# Fitting a nanobody to a DUF3263 domain-containing protein

A surface that mixes hydrocarbon with charge sets a binder two tasks: covering the nonpolar groups and leaving the polar ones with suitable partners. The site on the DUF3263 domain-containing protein from Galactobacter caseinivorans is such a surface. Its helices and loops present methionine, leucine and tyrosine alongside several arginines and an aspartate. Every structure and change in binding described here comes from a prediction model, not from measurement.

Target sequence: MGGGADVDEPVESEAKGPLKAGLSALDQAMLDLEARSSQRPGAKQETIRSTLHMTSAQFYQRLNALIDTEAALAYAPMLVRRLRASREGRLRVPGRPTSG

Starting nanobody: QVQLQESGGGLVQAGGSLRLSCAAAGRISSINSVGWFRQAPGKEREFVGTMRWSDGSTYYADSVKGRFIISRDNAKNTVYLQMNSLKPEDTAVYYCAAEVLRSGAAPFRNYWGQGTQVTVSS

Folding the sequences together gives this model.
């Protein structure tokens, strides 16, 4: 969604008052799921589908936009900074293997 | 339901080193990440660095990269911030923070210590 928040409000257009963290429940669930990144890729895909009702492609597309928002940064400041750093190749991960 | 206690702050000369400790207690098995933030007088709180609990990966703010090192002692549930080559602009109250992910669909919880003062004299 271009304009992010411009957004965005999608979740803010009049719900009962503002969301406490400025994020929808779905947004929070996406960040929480990503934080459990120790899951195997296949198991993660299944969790995304069964819990969030979206494909892996949809998940990562939405997640990439979500981590650029101020609301996400306020919700999970260390997770979000890590995800931004990983996207930019700036994360130092000692010894984490990649299946290949 | 995580308690964080910082220690190790103090006065140090520019160019010196200081090590801060953050001891974690309570339901520590739920900690996802621990990190350090700082706040200088009259400024907004600033991110310093973070370590992910599961794999030890780290990320630092550009202003401290190469000078500060986060490490941990798993046996003592303690995270350290080794601060080297300190500069007067590093003067701040340093806060330890934990992002705690509970099981199931429960949202993140962020826990903060009370802060420890670091003063770097020129």
């Amino acid at each position: 969604m271009g304009g992010g928040a411009d957004v965005d409000e999608p979740v803010e257009s009049e719900a009962k008052g503002p969301l406490k963290a400025g994020l929808s429940a779905l947004d929070q669930a996406m960040l929480d799921l990503e934080a459990r990144s120790s899951q195997r890729p296949g198991a993660k895909q299944e969790t995304i589908r069964s819990t969030l009702h979206m494909t892996s492609a949809q998940f990562y597309q939405r997640l990439n936009a979500l981590i650029d928002t101020e609301a996400a940064l306020a919700y999970a400041p260390m997770l979000v900074r890590r995800l931004r750093a990983s996207r930019e190749g700036r994360l130092r991960v000692p010894g984490r293997p990649t299946s290949g | 339901q995580v308690q964080l206690q910082e220690s190790g702050g103090g006065l140090v000369q520019a160019g010196g080193s200081l090590r801060l400790s953050c001891a974690a207690a309570g339901r520590i098995s739920s900690i996802n990440s621990v990190g350090w933030f700082r706040q200088a007088p009259g400024k907004e709180r600033e991110f310093v660095g973070t370590m992910r609990w599961s794999d030890g990966s780290t990320y630092y703010a550009d202003s401290v990269k190469g000078r500060f090192i986060i490490s941990r002692d798993n046996a003592k549930n303690t995270v350290y911030l080794q601060m080297n080559s300190l500069k007067p602009e590093d003067t701040a109250v340093y806060y330890c923070a934990a992002e705690v992910l509970r099981s199931g669909a429960a949202p993140f919880r962020n826990y903060w210590g009370q802060g420890t003062q670091v003063t770097v004299s020129s």

Numbering runs sequentially along each chain, without an antibody numbering scheme. Each mutant is compared with the parent sequence, the best design up to that point.

## D55P

Binder D55, in the CDR2 loop, only grazes the target's V93 and P94. In silico, swapping it for proline should lower affinity for the target.

Proline makes no lasting contact, and the nanobody shifts. Binder R52 loses its hydrogen bond to target S37, while binder S57 and E99 lose their packing against target V93 and A76, respectively. Proline's ring restricts the backbone and may disturb the loop's shape.

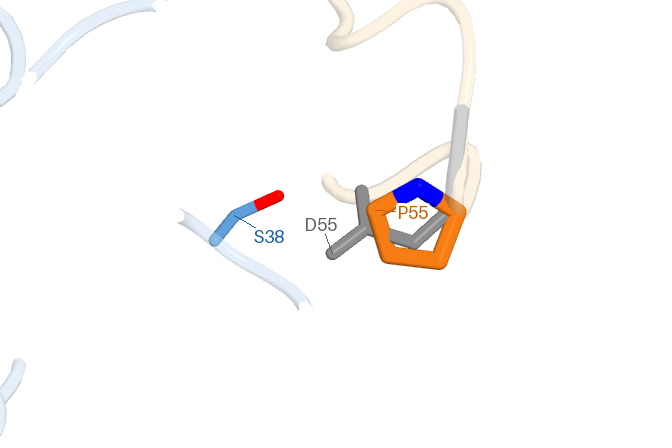
D55P near target S38, with the old binder overlaid on the new pose; the old side chain is gray, the new one orange and the target blue. Each close-up shows one of several predicted models, with close polar atoms joined by dashes; the text counts only contacts that most of the models share.

## D55Y

The same lightly engaged aspartate now becomes tyrosine. The D55Y mutant is predicted to bind less strongly.

Tyrosine hydrogen-bonds to the backbone of target S38, but the pose again moves and the same packing against target V93 and A76 disappears. Since two very different replacements share this result, the aspartate may help position CDR2, or its negative charge may suit the arginine-rich surface.

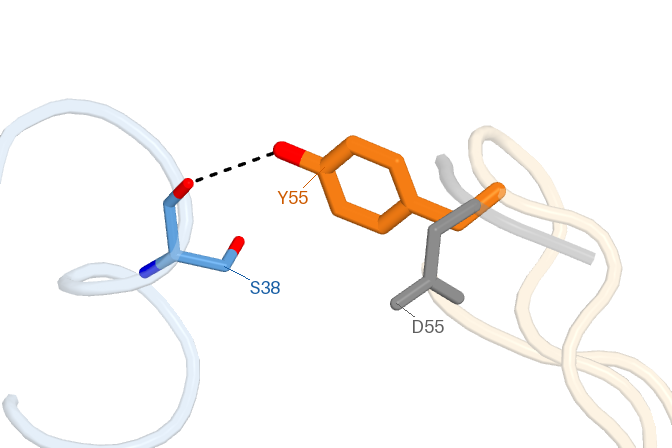
D55Y near target S38, with the old binder overlaid on the new pose.

## T50I

Binder T50, in CDR2, packs against target M78. Set against the parent sequence, the T50I mutant is predicted to be a far weaker binder.

The model finds no reliable bound arrangement. Isoleucine might seem a natural partner for methionine, but it is larger than threonine and lacks the hydroxyl. Crowding is one plausible explanation.

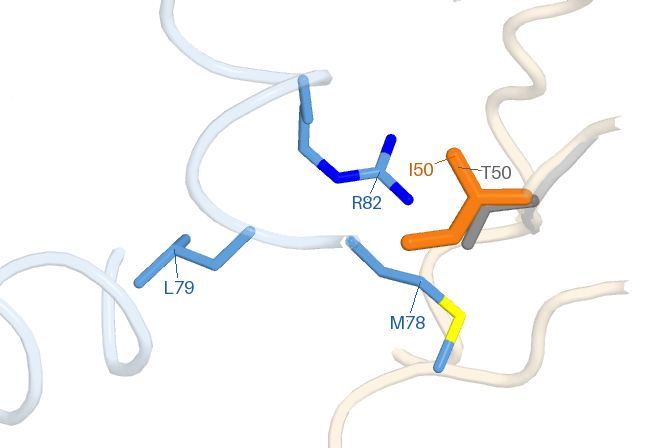
T50I beside target M78, L79 and R82, with the mutant overlaid on the parent's pose.

## E99A

Binder E99, in CDR3, lies against target A76, M78 and L79 and hydrogen-bonds to the backbone of the latter two. In silico, trimming it to alanine should sharply lower affinity.

No convincing complex emerges. A carboxylate is well suited to accepting hydrogen bonds from backbone NH groups, and alanine offers neither that chemistry nor the reach. This swap alone cannot separate the two losses.

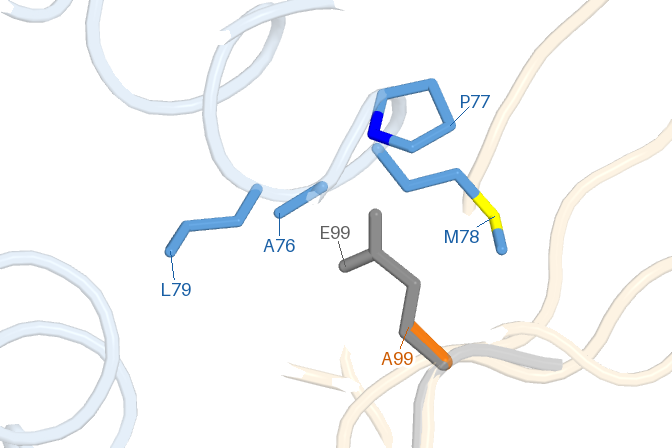
E99A beside target A76, P77, M78 and L79, with the mutant overlaid on the parent's pose.

## R52G

Binder R52, in CDR2, hydrogen-bonds to target S37 and packs against target R82, despite their like charges. The R52G mutant is expected to bind much less strongly.

Its placement on the target becomes uncertain. Arginines can stack through their flat guanidinium groups, so the lost packing may outweigh any relief from repulsion. Glycine could also loosen the loop.

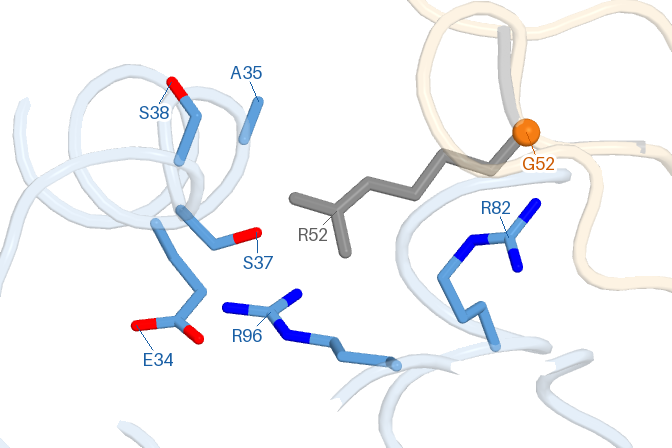
R52G among target E34, A35, S37, S38, R82 and R96, with the mutant overlaid on the parent's pose.

## E99V

Valine replaces the binder glutamate that touches target A76 and bonds to the backbone of M78 and L79. Compared with the parent sequence, this mutant is expected to be a far weaker binder.

Again there is no trustworthy pose. Valine supplies more hydrocarbon than alanine, but its side chain likewise cannot accept a hydrogen bond, which may be what this spot requires.

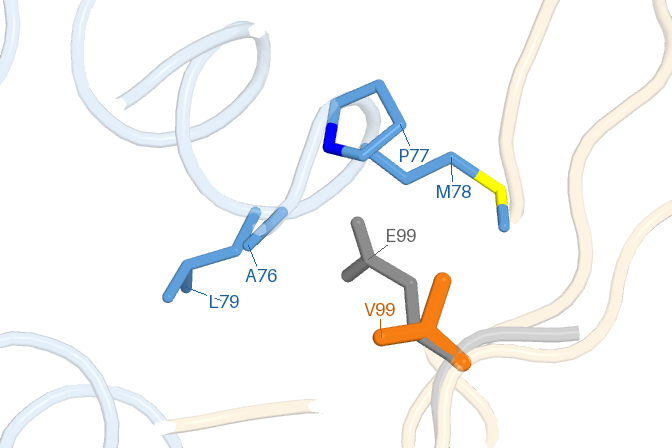
E99V beside target A76, P77, M78 and L79, with the mutant overlaid on the parent's pose.

## G104Y

Binder G104, in CDR3, makes a hydrogen bond through its backbone to target R36. In silico, G104Y should leave affinity about the same.

The tyrosine packs against target R36, and neighboring binder S103 takes over the backbone bond. The loop apparently accommodates a large ring by rearranging its contacts, with no net gain.

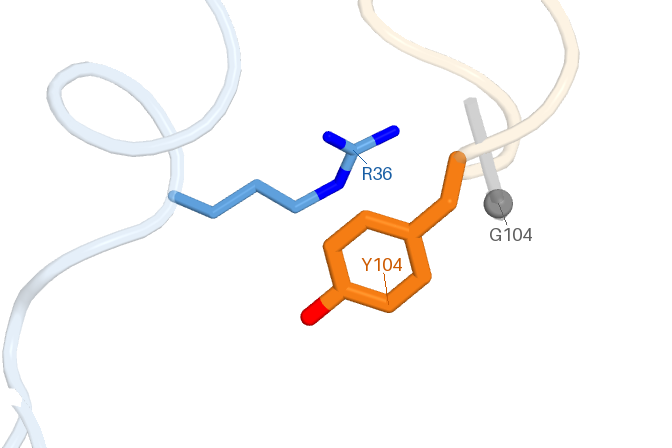
G104Y beside target R36.

## S57Q

Binder S57, in CDR2, rests against target L91 and V93. The S57Q mutant is predicted to bind more strongly, and it becomes the parent sequence.

Position 57 keeps its contact with target L91 and now hydrogen-bonds to target R82 through both backbone and side chain. Glutamine's longer reach and neutral amide plausibly suit this meeting of leucine and arginine. The gain comes even though binder R52 releases target S37 and binder E99 stops packing on target L79.

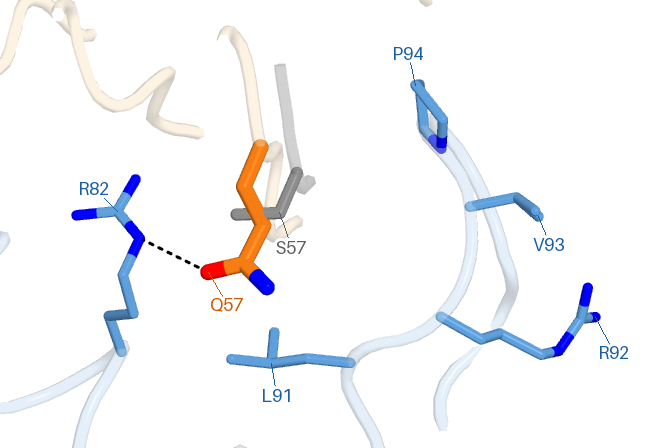
S57Q among target R82, L91, R92, V93 and P94.

## F108G

Binder F108, in CDR3, packs against target A35, Y75, A76 and L79, and its backbone hydrogen-bonds to that tyrosine. Set against the parent sequence, F108G is predicted to be a far weaker binder.

The model cannot settle on a complex. Removing the ring probably uncovers a nonpolar patch and deprives CDR3 of an anchor.

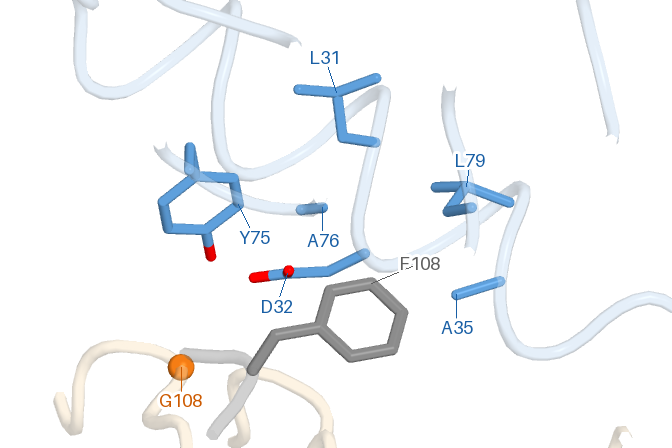
F108G among target L31, D32, A35, Y75, A76 and L79.

## T58I and A106S

Binder T58, in CDR2, brushes target L91 and G95, while binder A106, in CDR3, brushes target D32. In silico, T58I and A106S together should not appreciably alter affinity, so neither is kept.

Both new residues remain peripheral, I58 near target R82 and L91, and S106 near target D32. The pose shifts, and binder F108 gains packing on target D32. Both swaps may be harmless, or their effects may cancel.

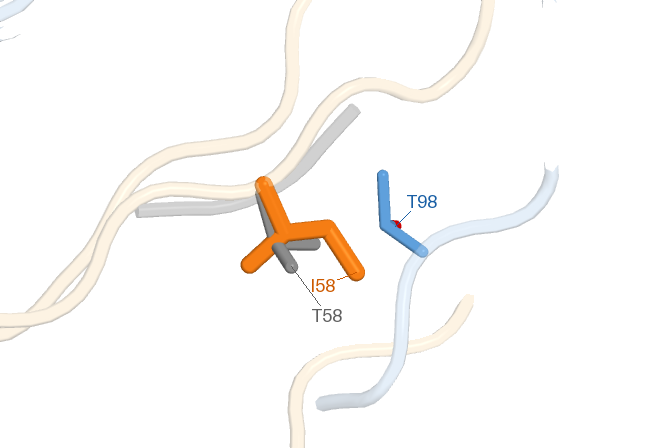
T58I and target T98, with the old binder overlaid on the new pose.

## R52S

In the current parent sequence, binder R52 still packs against target R82 but has no bond to target S37. The R52S mutant is predicted to bind much less strongly.

As with glycine, no dependable pose is found. Neither the lost bond to target S37 nor glycine's flexibility can explain both results, so the long arginine side chain itself seems to matter.

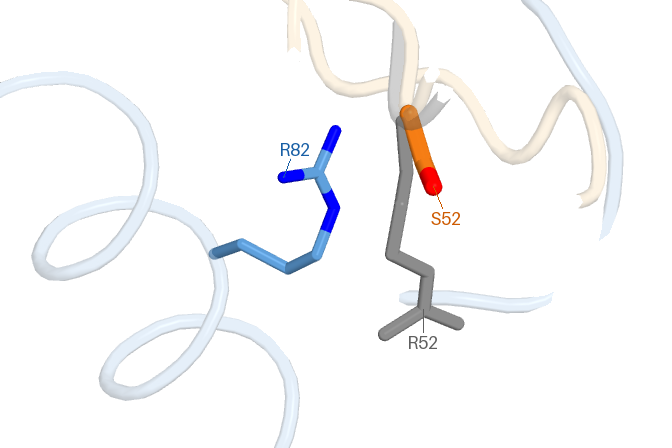
R52S beside target R82, with the mutant overlaid on the parent's pose.

## L101T

Binder L101, in CDR3, packs against target D32, A35 and R36. Relative to the parent sequence, L101T is predicted to be a roughly equivalent binder, and leucine stays.

Threonine only skims target D32 and A35. The leucine's packing therefore seems to contribute little: a visible contact need not be an important one.

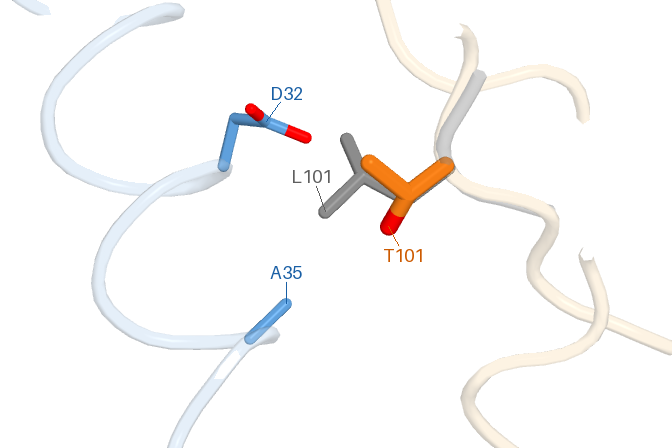
L101T beside target D32 and A35, with the old binder overlaid on the new pose.

## N32A

Binder N32, in CDR1, makes only glancing contact with target A35. In silico, N32A should raise affinity, and it joins S57Q in the parent sequence.

Alanine itself just reaches target A35 and R82. The pose shifts, however, so that binder T50 packs against target R82 and binder E99 regains packing on target L79. The benefit may be indirect, with the smaller side chain letting its neighbors settle.

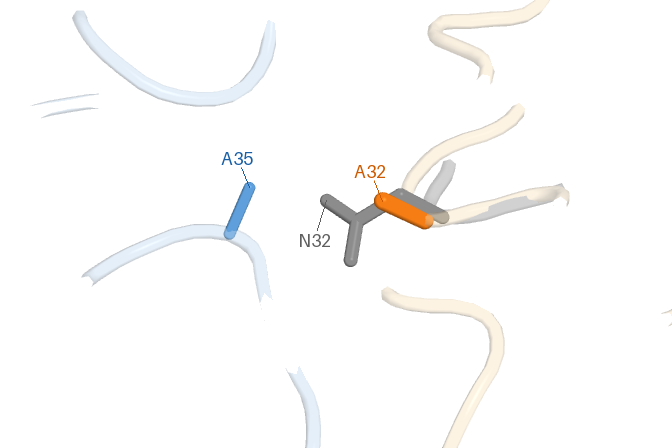
N32A beside target A35.

## E99L

Binder E99, which packs on target A76, M78 and L79 and bonds to the backbone of the last two, becomes leucine. The E99L mutant is expected to bind far less strongly.

It yields no credible pose. Leucine approaches glutamate in size yet fares like alanine and valine, which points to the carboxylate as the likely requirement.

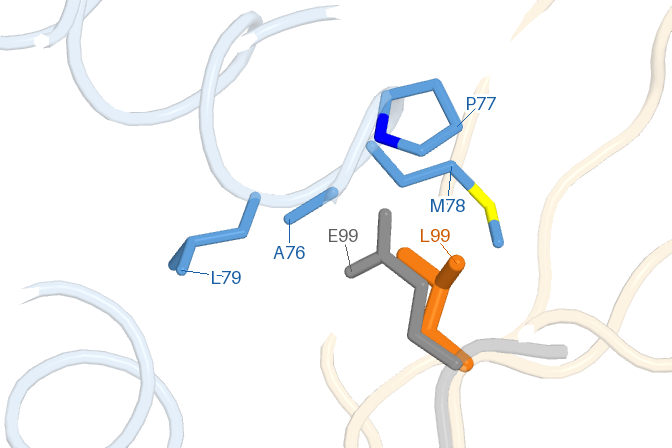
E99L beside target A76, P77, M78 and L79, with the mutant overlaid on the parent's pose.

## S33K and Y59K

Binder S33, in CDR1, touches target M78 and hydrogen-bonds to target R82. Binder Y59, in CDR2, packs against target R81 and A85. With both swapped for lysine, the mutant is expected to be a far weaker binder than the parent sequence.

The model cannot place it with confidence. Positive charge near the target's arginines, crowding at position 33 and loss of the aromatic ring could all contribute, and neither swap can be singled out.

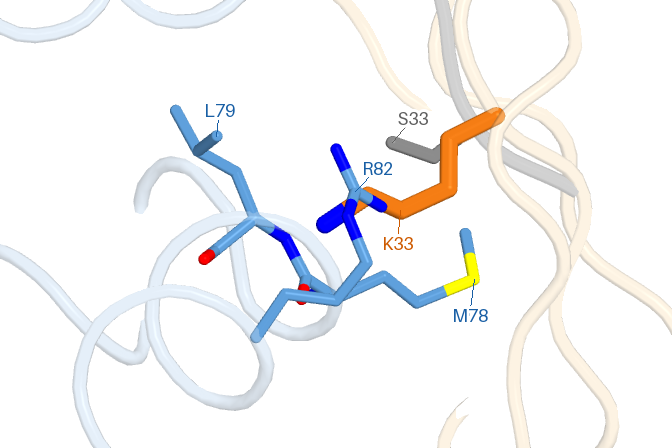
S33K beside target M78, L79 and R82, with the mutant overlaid on the parent's pose.

## T58I and N110Q

Binder T58 now has no persistent target contact, while binder N110, in CDR3, hydrogen-bonds to the backbone of target Y75. In silico, T58I with N110Q should raise affinity, and both swaps are kept.

Isoleucine only grazes target L91. Glutamine, one methylene longer than asparagine, bonds to the backbone of both target A74 and Y75 and packs on target P77. The pose shifts, undoing the packing gained with N32A. The new contacts suggest a role for glutamine, but neither swap is tested alone, so the credit belongs to the pair.

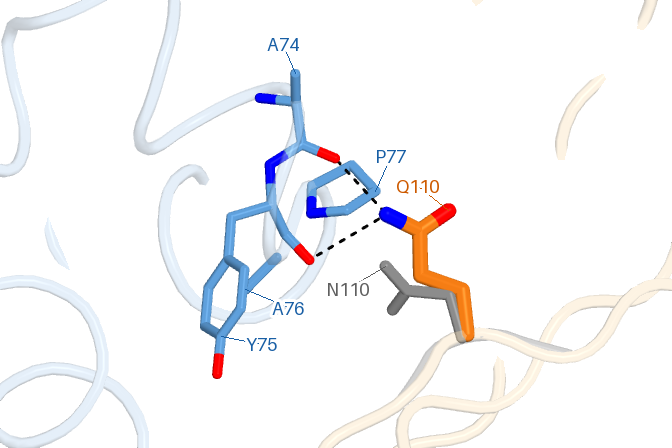
N110Q beside target A74, Y75, A76 and P77, with the old binder overlaid on the new pose.

## The resulting nanobody

The best design carries N32A, S57Q, T58I and N110Q. It is predicted to bind far better than the starting nanobody, with a confidently modelled interface.

Final sequence: QVQLQESGGGLVQAGGSLRLSCAAAGRISSIASVGWFRQAPGKEREFVGTMRWSDGQIYYADSVKGRFIISRDNAKNTVYLQMNSLKPEDTAVYYCAAEVLRSGAAPFRQYWGQGTQVTVSS

In this complex, binder Q57 still packs on target L91 but no longer bonds to target R82. Binder S54 hydrogen-bonds to target S37, and binder R102 forms a salt bridge with target D32.

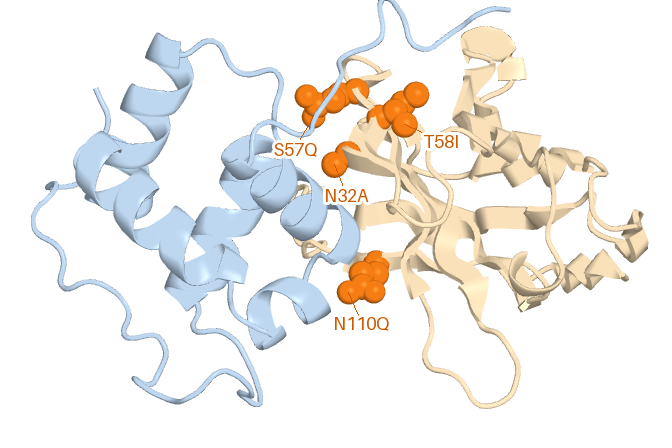
The final complex, with the target pale blue, the binder pale orange and the side chains that differ from the start shown as orange spheres.

## What this target wants from a binder

The predictions favor glutamate at binder position 99 to meet the backbone of target M78 and L79, phenylalanine at 108 to cover target A35, Y75 and A76, and arginine at 52 against target R82. Threonine suits position 50, next to target M78. Around this core, binder F37 packs on target P77 and M78, binder F47 and Y59 lie against target R81, and binder D62 pairs with target R90, although none of these four is tested alone.

The predicted gains come from modest swaps: alanine at binder position 32, glutamine at 57, and glutamine at 110 together with isoleucine at 58. Positions 101 and 104 appear tolerant. The predictions argue against nonpolar side chains at 99, small ones at 52 or 108, isoleucine at 50, proline or tyrosine at 55, and paired lysines at 33 and 59.